Side-chain changes in a nanobody modelled against a DUF4102 domain-containing protein

The target is a DUF4102 domain-containing protein from Gammaproteobacteria.

Target sequence: MAIQAKPLTNTEVKAAKATDKELSLHDGGGLLLFVKPSGTKTWRFRYYKTTTKKRAMMAFGAYPAVSLADARRMRDETRQLLANGIDPLINRENEHQQGDGRRQRKRATSD

Starting nanobody, numbered sequentially along the chain: QVQLVETGGGLVQPGGSLKLSCAASGSISSFLNMGWYRQAPGKQRELVATMFLGLAIISEDSVKGRFTISRDNAKNTVYLQMNSLKPEDTAVYYCNAFDSYYDGEQYWGQGTQVTVSS

A model of the two together, with the target as the first chain:
Amino acid sequence: MAIQAKPLTNTEVKAAKATDKELSLHDGGGLLLFVKPSGTKTWRFRYYKTTTKKRAMMAFGAYPAVSLADARRMRDETRQLLANGIDPLINRENEHQQGDGRRQRKRATSD
Amino acid sequence: QVQLVETGGGLVQPGGSLKLSCAASGSISSFLNMGWYRQAPGKQRELVATMFLGLAIISEDSVKGRFTISRDNAKNTVYLQMNSLKPEDTAVYYCNAFDSYYDGEQYWGQGTQVTVSS
């Protein structure tokens, strides 16, 4: 038996429909497509927080504007943060404290 | 509520450059991802680039290497630098703000037209 679940295909993502209940379709690595009976499809990422080990979920945006390929890139980047011991939502708060209102304005090369 | 104001669109010749700006105002600052989507006539709206969790995510298939995204956190403003523009880049470009913490609530700007034509 192969070790991997089958990743989603673009065809499956496009065709996915829920009837009475929401569906969760899994691409692997914590990425899933959440399909509501209304037809709304959103990318979500399930993980465990590095500090508390509690389960967490975050959203990556809506299909089709966020493609399967783009959602996979977001998953991979988020997984890299987790592998480095950084919780994604806490990292955003730490990034705000470290750079946002105080000091990282200096690094702006936007000029 | 979050409001988004885009500027910088226009008409440009193939090979040219444009820089789009989007300023966010309102109350959802701590968990807001900001980026750019585009929609060409008859096509679905698609992600172009986003500052996601402080990291630049750029769509690989059509714009990698030609577009860059940056953000000025003090101004809550995101920029899209578009270089080496091609006719297929012609679209309405929409600023998007997106909160990963609360079910992915999204906010959209009104859009700015970019036209690349000879």
């Amino acid at each position: 038996m192969a070790i991997q679940a089958k990743p989603l295909t673009n065809t499956e993502v496009k065709a996915a429909k829920a009837t009475d209940k929401e569906l969760s379709l899994h691409d692997g690595g914590g990425l899933l497509l959440f399909v509501k009976p209304s037809g709304t499809k959103t990318w979500r990422f399930r993980y465990y927080k590095t500090t508390t080990k509690k389960r967490a979920m975050m959203a990556f945006g809506a299909y089709p504007a966020v493609s399967l390929a783009d959602a996979r890139r977001m998953r991979d980047e988020t997984r890299q943060l987790l592998a480095n011991g950084i919780d994604p939502l806490i990292n955003r708060e730490n990034e705000h404290q470290q750079g946002d209102g105080r000091r990282q304005r200096k690094r702006a090369t936007s000029d | 509520q979050v409001q988004l104001v885009e500027t910088g669109g226009g008409l440009v010749q193939p090979g040219g450059s444009l820089k789009l700006s989007c300023a966010a105002s309102g109350s959802i600052s701590s968990f807001l991802n900001m980026g750019w989507y585009r929609q060409a006539p008859g096509k679905q709206r698609e992600l172009v680039a986003t500052m996601f969790l402080g990291l630049a995510i750029i769509s690989e298939d059509s714009v990698k290497g030609r577009f860059t995204i940056s953000r000025d956190n003090a101004k809550n403003t995101v920029y899209l630098q578009m270089n080496s523009l091609k006719p297929e880049d012609t679209a309405v470009y929409y600023c998007n703000a997106f909160d990963s913490y609360y079910d992915g609530e999204q906010y959209w700007g009104q859009g700015t037209q970019v036209t690349v034509s000879s």

All structures here are computer models, and the effects on binding are predicted from their interfaces rather than measured.

1. The first trial makes the change F98H in the binder's CDR3, where phenylalanine rests against target strand residues A59, F60 and G61. Computed binding goes up, and this design becomes the parent sequence. Histidine keeps contact with A59 and F60, while binder Y101 now reaches target E93. A smaller, more polar ring may suit the backbone along this strand, although the contacts do not establish the cause.

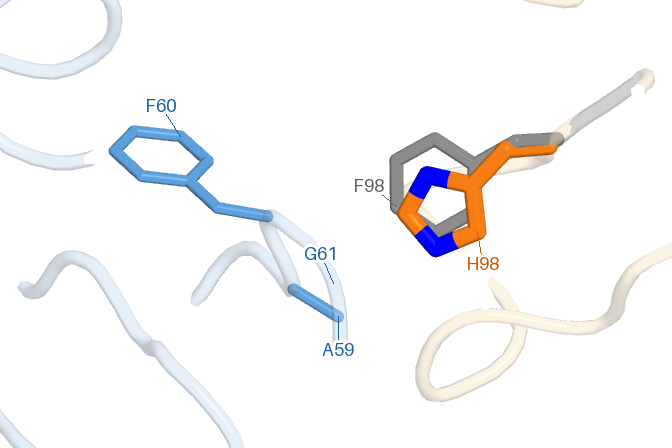
F98H beside target A59, F60 and G61, with the old binder laid onto the new pose and the old side chain in gray, the new one in orange and target residues in blue. These views use one predicted model apiece and draw its polar contacts as dashes; some don't hold up in repeat predictions, and the text doesn't count them.

2. S29L replaces a CDR1 serine that lies against target R92 and hydrogen-bonds to it. The change is predicted to boost binding and joins F98H in the parent sequence. Leucine has no stable contact with the target, but binder H98 gains one with target G61. The serine's hydrogen bond is evidently dispensable, and the benefit may be indirect, perhaps through the shape of the loop.

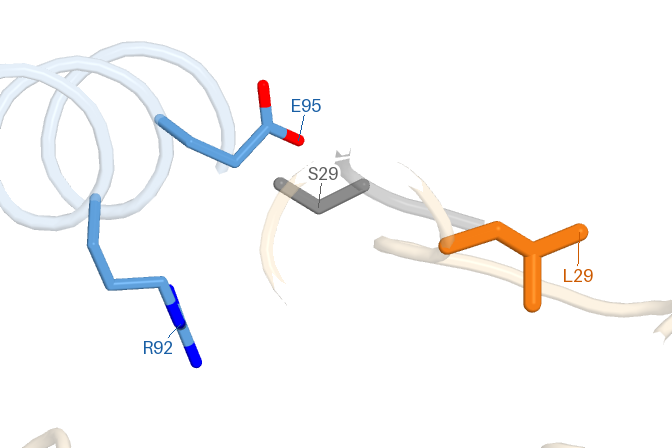
S29L, shown with target R92 and E95.

3. D103E lengthens the CDR3 aspartate that forms a salt bridge with target R44. Computed binding is essentially unchanged, so the parent sequence stays. Glutamate only grazes target R44 and A59. Since the bridge disappears at no clear cost, it probably contributes little.

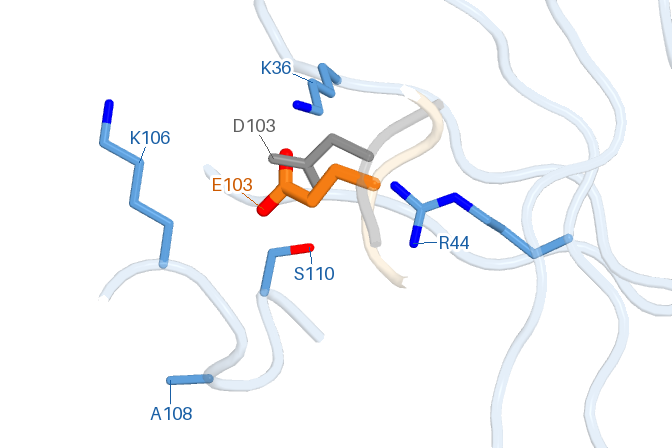
D103E, shown with target K36, R44, K106, A108 and S110.

4. L32D puts a negative charge in CDR1, in place of a leucine with no lasting target contact. Computed binding goes down sharply, and the change is discarded. Aspartate forms a salt bridge with target R92, and binder L53 reaches target P88, but binder F31 loses R92 and binder Q44 loses target P64. Leucine may support the loop from within, a role that a charge pair would not replace.

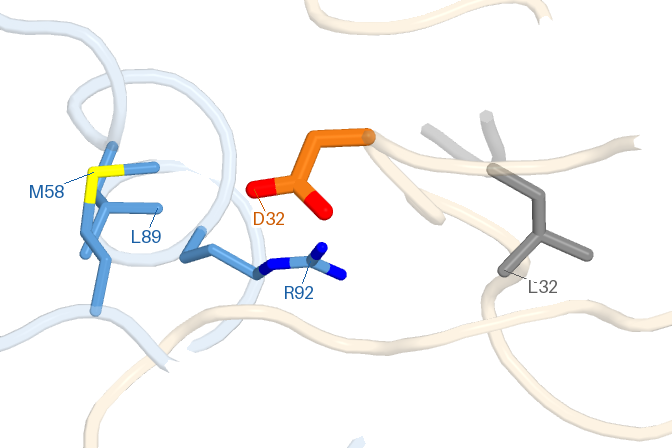
L32D, shown with target M58, L89 and R92.

5. F31Y adds a hydroxyl to the CDR1 ring that sits on target helix residues N91, R92 and E95. The prediction hardly moves, and the parent sequence is retained. Tyrosine keeps R92 and E95 but not N91, and binder H98 slips off target G61. Either ring seems able to lie along these long, polar side chains.

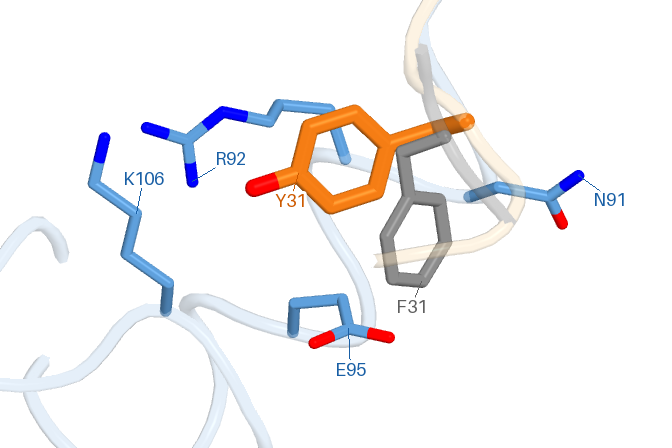
F31Y, shown with target N91, R92, E95 and K106.

6. In CDR2, T50F replaces a threonine that just brushes target M74. This is predicted to diminish binding greatly and is not kept. Phenylalanine finds no steady partner on the target. Binder L53 and L55 pick up target P88 and L81, respectively, while binder H98 loses target G61. The broad, rigid ring may fit poorly among its neighbours and disturb the binding face.

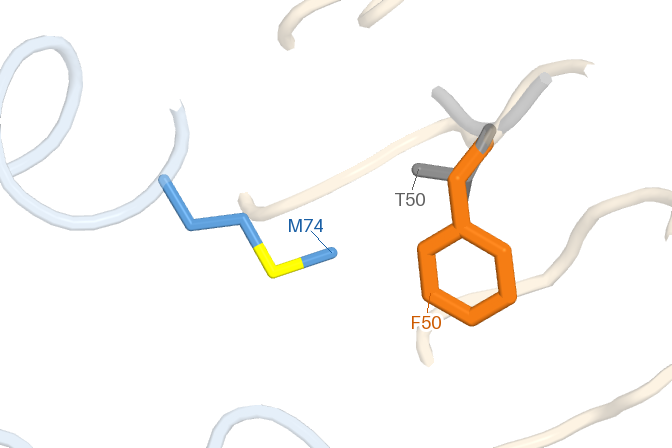
T50F, shown with target M74.

7. I58F alters a CDR2 residue whose backbone hydrogen-bonds to target R73. Computed binding falls steeply, leaving the parent sequence in place. The hydrogen bond survives and binder L53 gains target P88, so the contacts do not explain the loss. An aromatic ring may be harder to accommodate within the nanobody than a compact, branched side chain.

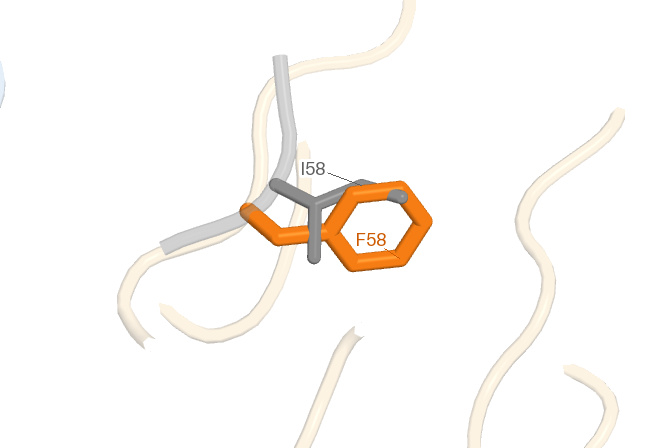
I58F, with no target residue close enough to be drawn.

8. The neighbouring change, I57T, replaces a CDR2 isoleucine nestled against target helix residues R73 and M74. The design fares far worse in predicted binding and is set aside. The model cannot place it on the target with confidence, so its contacts are uncertain. A plausible reason is that the smaller, polar threonine offers too little hydrophobic surface to the methionine and the arginine's hydrocarbon stem.

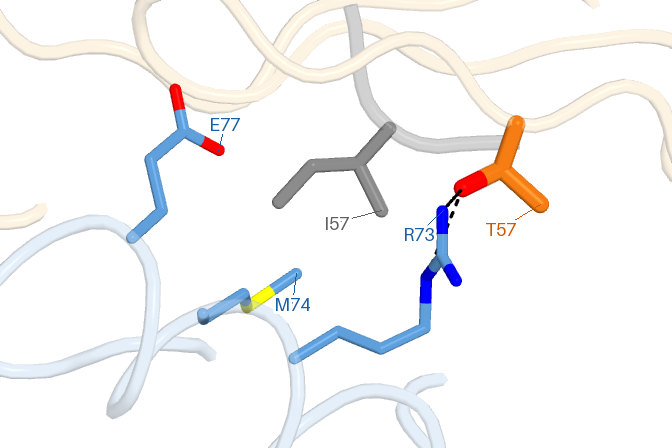
I57T, shown with target R73, M74 and E77.

9. This trial combines F31Y and L32D in CDR1, where F31 contacts target N91, R92 and E95 and L32 has no regular partner. Together they are predicted to diminish binding severely, and neither is adopted. Y31 has no stable target contact, D32 only skims target R92, and binder H98 loses target G61. The separate trials point to L32D as the likely cause, again perhaps by unsettling the aromatic residue beside it.

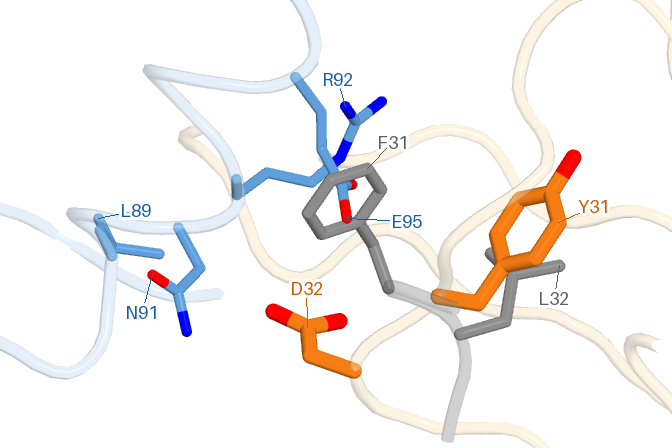
F31Y and L32D, shown with target L89, N91, R92 and E95.

10. L32D is paired with D103E, replacing the CDR1 leucine that lacks steady contacts and the CDR3 aspartate that bridges to target R44. Computed binding goes down, and the parent sequence stands. E103 holds the salt bridge this time, while D32 lightly touches target M58, L89 and R92. Binder L53 gains target P88, but binder F31 loses R92 and binder H98 loses target G61. In every design carrying D32, residue 31 leaves R92, which may account for part of the penalty.

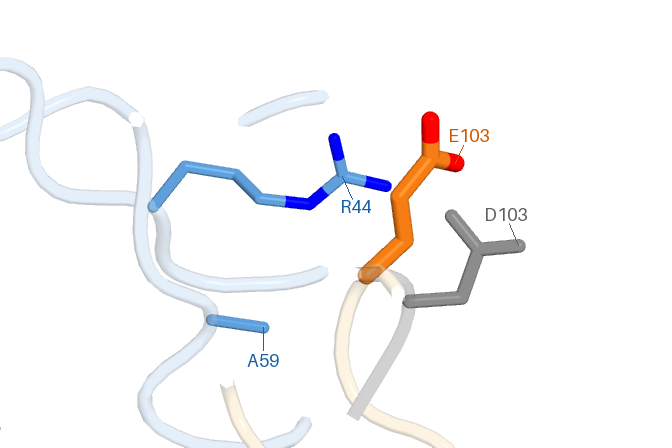
D103E in the design that also carries L32D, shown with target R44 and A59.

11. I28L moves the branch point of a CDR1 side chain that makes only glancing contact with target R92 and E95. Predicted binding stays level, and the change is not carried forward. Leucine settles against E95, and binder L53 reaches target P88. These added contacts bring no clear benefit, suggesting that either isomer serves at this edge of the interface.

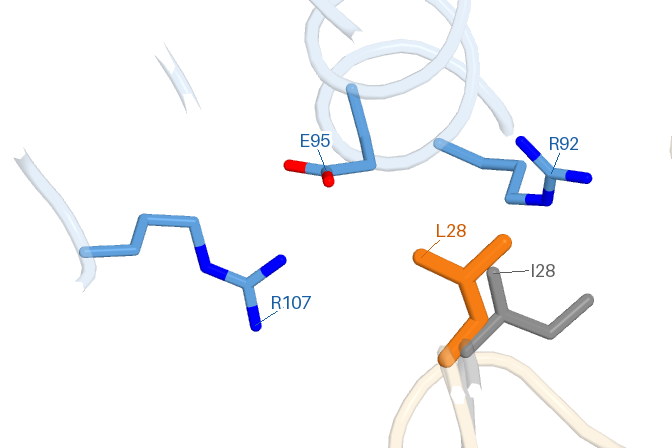
I28L, shown with target R92, E95 and R107.

12. D99F exchanges the CDR3 aspartate that forms a salt bridge with target R92 for an uncharged ring. Computed binding drops a long way, and the parent sequence keeps D99. Phenylalanine makes no lasting target contact, and the adjacent H98 comes away from target A59, F60 and G61. A new salt bridge from binder E60 to target R73 and a contact from binder L53 to target P88 do not compensate. The aspartate probably both pairs with R92 and helps hold CDR3 against the strand.

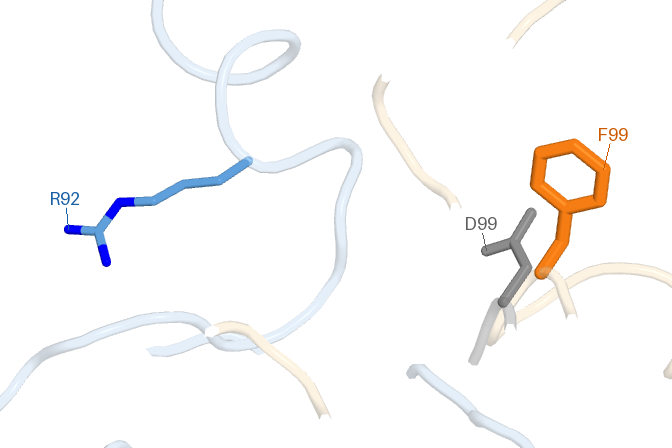
D99F, shown with target R92.

13. L55I changes a CDR2 leucine that leans on target helix residue E77. There is no appreciable effect on computed binding, so the parent sequence remains. Isoleucine makes the same contact. Both side chains can presumably cover the hydrocarbon part of the glutamate, wherever they branch.

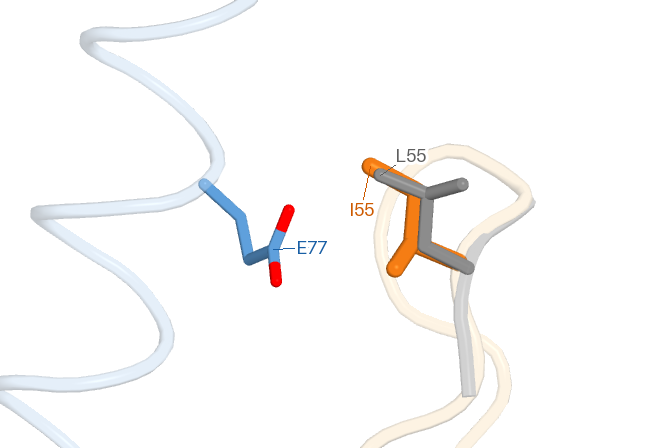
L55I, shown with target E77.

14. T50M returns to the CDR2 threonine at the fringe of target M74. Computed binding holds about steady, and threonine is retained. Methionine likewise just grazes M74, while binder H98 loses target G61. The contrast with T50F suggests that this position can take a longer, flexible chain more easily than a rigid ring.

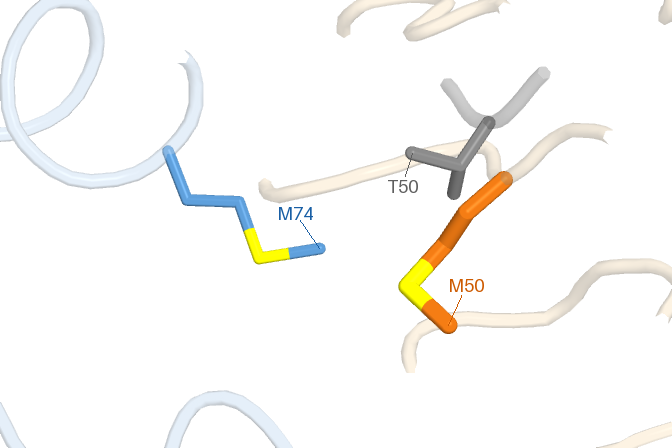
T50M, shown with target M74.

15. I58V shortens the CDR2 residue that hydrogen-bonds through its backbone to target R73. The predicted binding is comparable to that of the parent sequence, which is kept. The hydrogen bond persists, as it does with phenylalanine. Valine presumably fares better than that ring because it preserves the compact, branched shape of isoleucine.

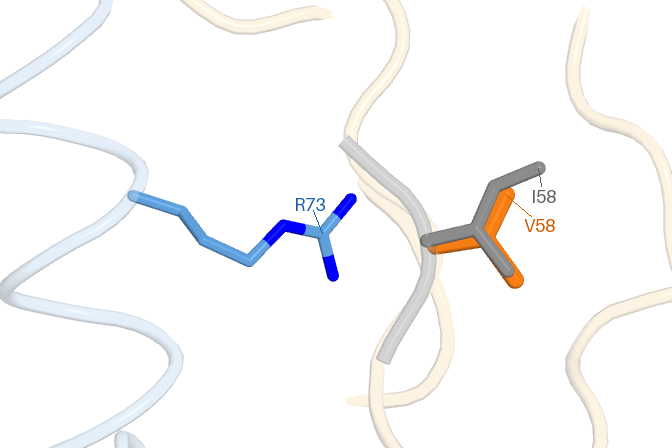
I58V, shown with target R73.

16. F31Y is combined with Y102G. The CDR1 phenylalanine rests on target N91, R92 and E95, whereas the CDR3 tyrosine has only marginal contact with target R44 and A59. The pair is predicted to boost binding, and both changes enter the parent sequence. Y31 keeps the helix contacts, and G102 remains marginal. Because F31Y alone is neutral, the gain seems to need Y102G, although glycine is not tested without Y31. The contacts offer no explanation, but glycine may let CDR3 adopt a less strained shape.

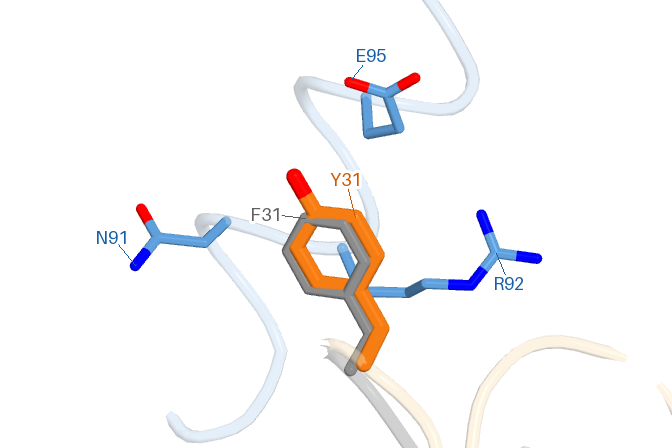
F31Y in the design that also carries Y102G, shown with target N91, R92 and E95.

17. F52L replaces the CDR2 ring that contacts target F60 and M74, where strand and helix meet. Computed binding is much the same, and the parent sequence keeps phenylalanine. Leucine holds both contacts. Binder L53, L55 and I57 gain target P88, L81 and E77, respectively, while binder H98 loses target G61. This patch appears to need hydrophobic bulk rather than an aromatic ring specifically.

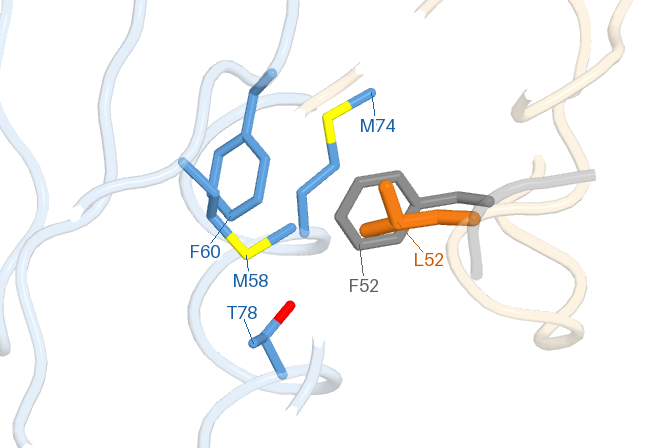
F52L, shown with target M58, F60, M74 and T78.

18. L53G and I58R are made together in CDR2, where L53 lies against target M58 and L81 and the backbone of I58 bonds to target R73. Computed binding goes down heavily, and both changes are dropped. G53 has no steady target contact, while R58 forms a salt bridge with target D70 and a hydrogen bond to the backbone of target A65. The nanobody shifts, bringing its N33, F52 and I57 to target F60, E77 and D70, respectively, but taking its Y31 off target N91, R92 and E95. Lost hydrophobic packing, repositioning by the arginine, or both could be responsible.

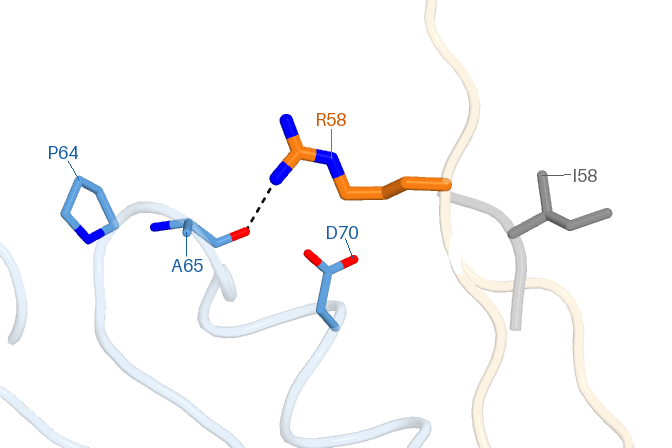
I58R in the design that also carries L53G, shown with target P64, A65 and D70.

The best design is that of trial 16, carrying S29L, F31Y, F98H and Y102G. Its computed binding is far above that of the starting nanobody, and its interface is modelled with confidence.

Final sequence: QVQLVETGGGLVQPGGSLKLSCAASGSILSYLNMGWYRQAPGKQRELVATMFLGLAIISEDSVKGRFTISRDNAKNTVYLQMNSLKPEDTAVYYCNAHDSYGDGEQYWGQGTQVTVSS

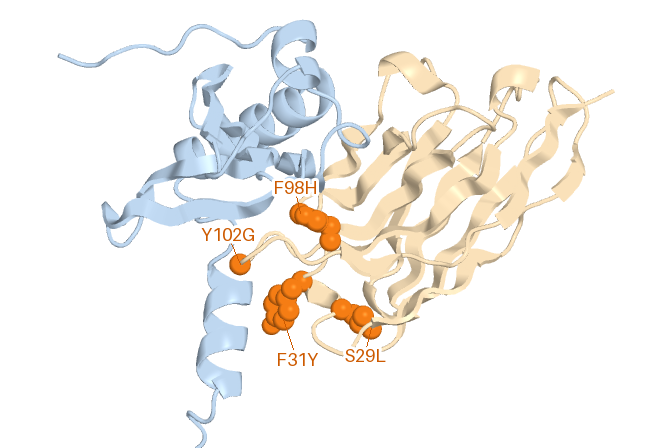
The whole final complex, with the target in pale blue, the binder in pale orange and the side chains that differ from the start as orange spheres.

The predictions favor a binder that engages the target's strand and the helices beside it. Along the strand, binder H98 is preferred to phenylalanine against target A59, F60 and G61, and binder S100 hydrogen-bonds to the backbone of A59. Around target R92, the favored arrangement is an aspartate at binder position 99 and an aromatic ring at 31, with binder Y101 covering target L89, R92, E93 and H96. Leucine at 29 and glycine at 102, the latter alongside Y31, are favored despite making little direct contact.

In CDR2, the predictions favor hydrophobic side chains: phenylalanine or leucine at 52 for target F60 and M74, leucine or isoleucine at 55 for target E77, and isoleucine at 57 near target R73 and M74. Isoleucine or valine suits 58, whose backbone bonds to R73. Binder L53 covers target M58 and L81, though it is never changed alone. Framework residues Y37, Q44 and L47, also untested, contact target P64 to V66 and D70.

The predictions disfavor aspartate at binder position 32, phenylalanine at 50, 58 or 99, threonine at 57, and L53G combined with I58R. A new salt bridge is not enough to raise computed binding here, and designs that gain one while losing the packing of residue 31 or 98 fare much worse.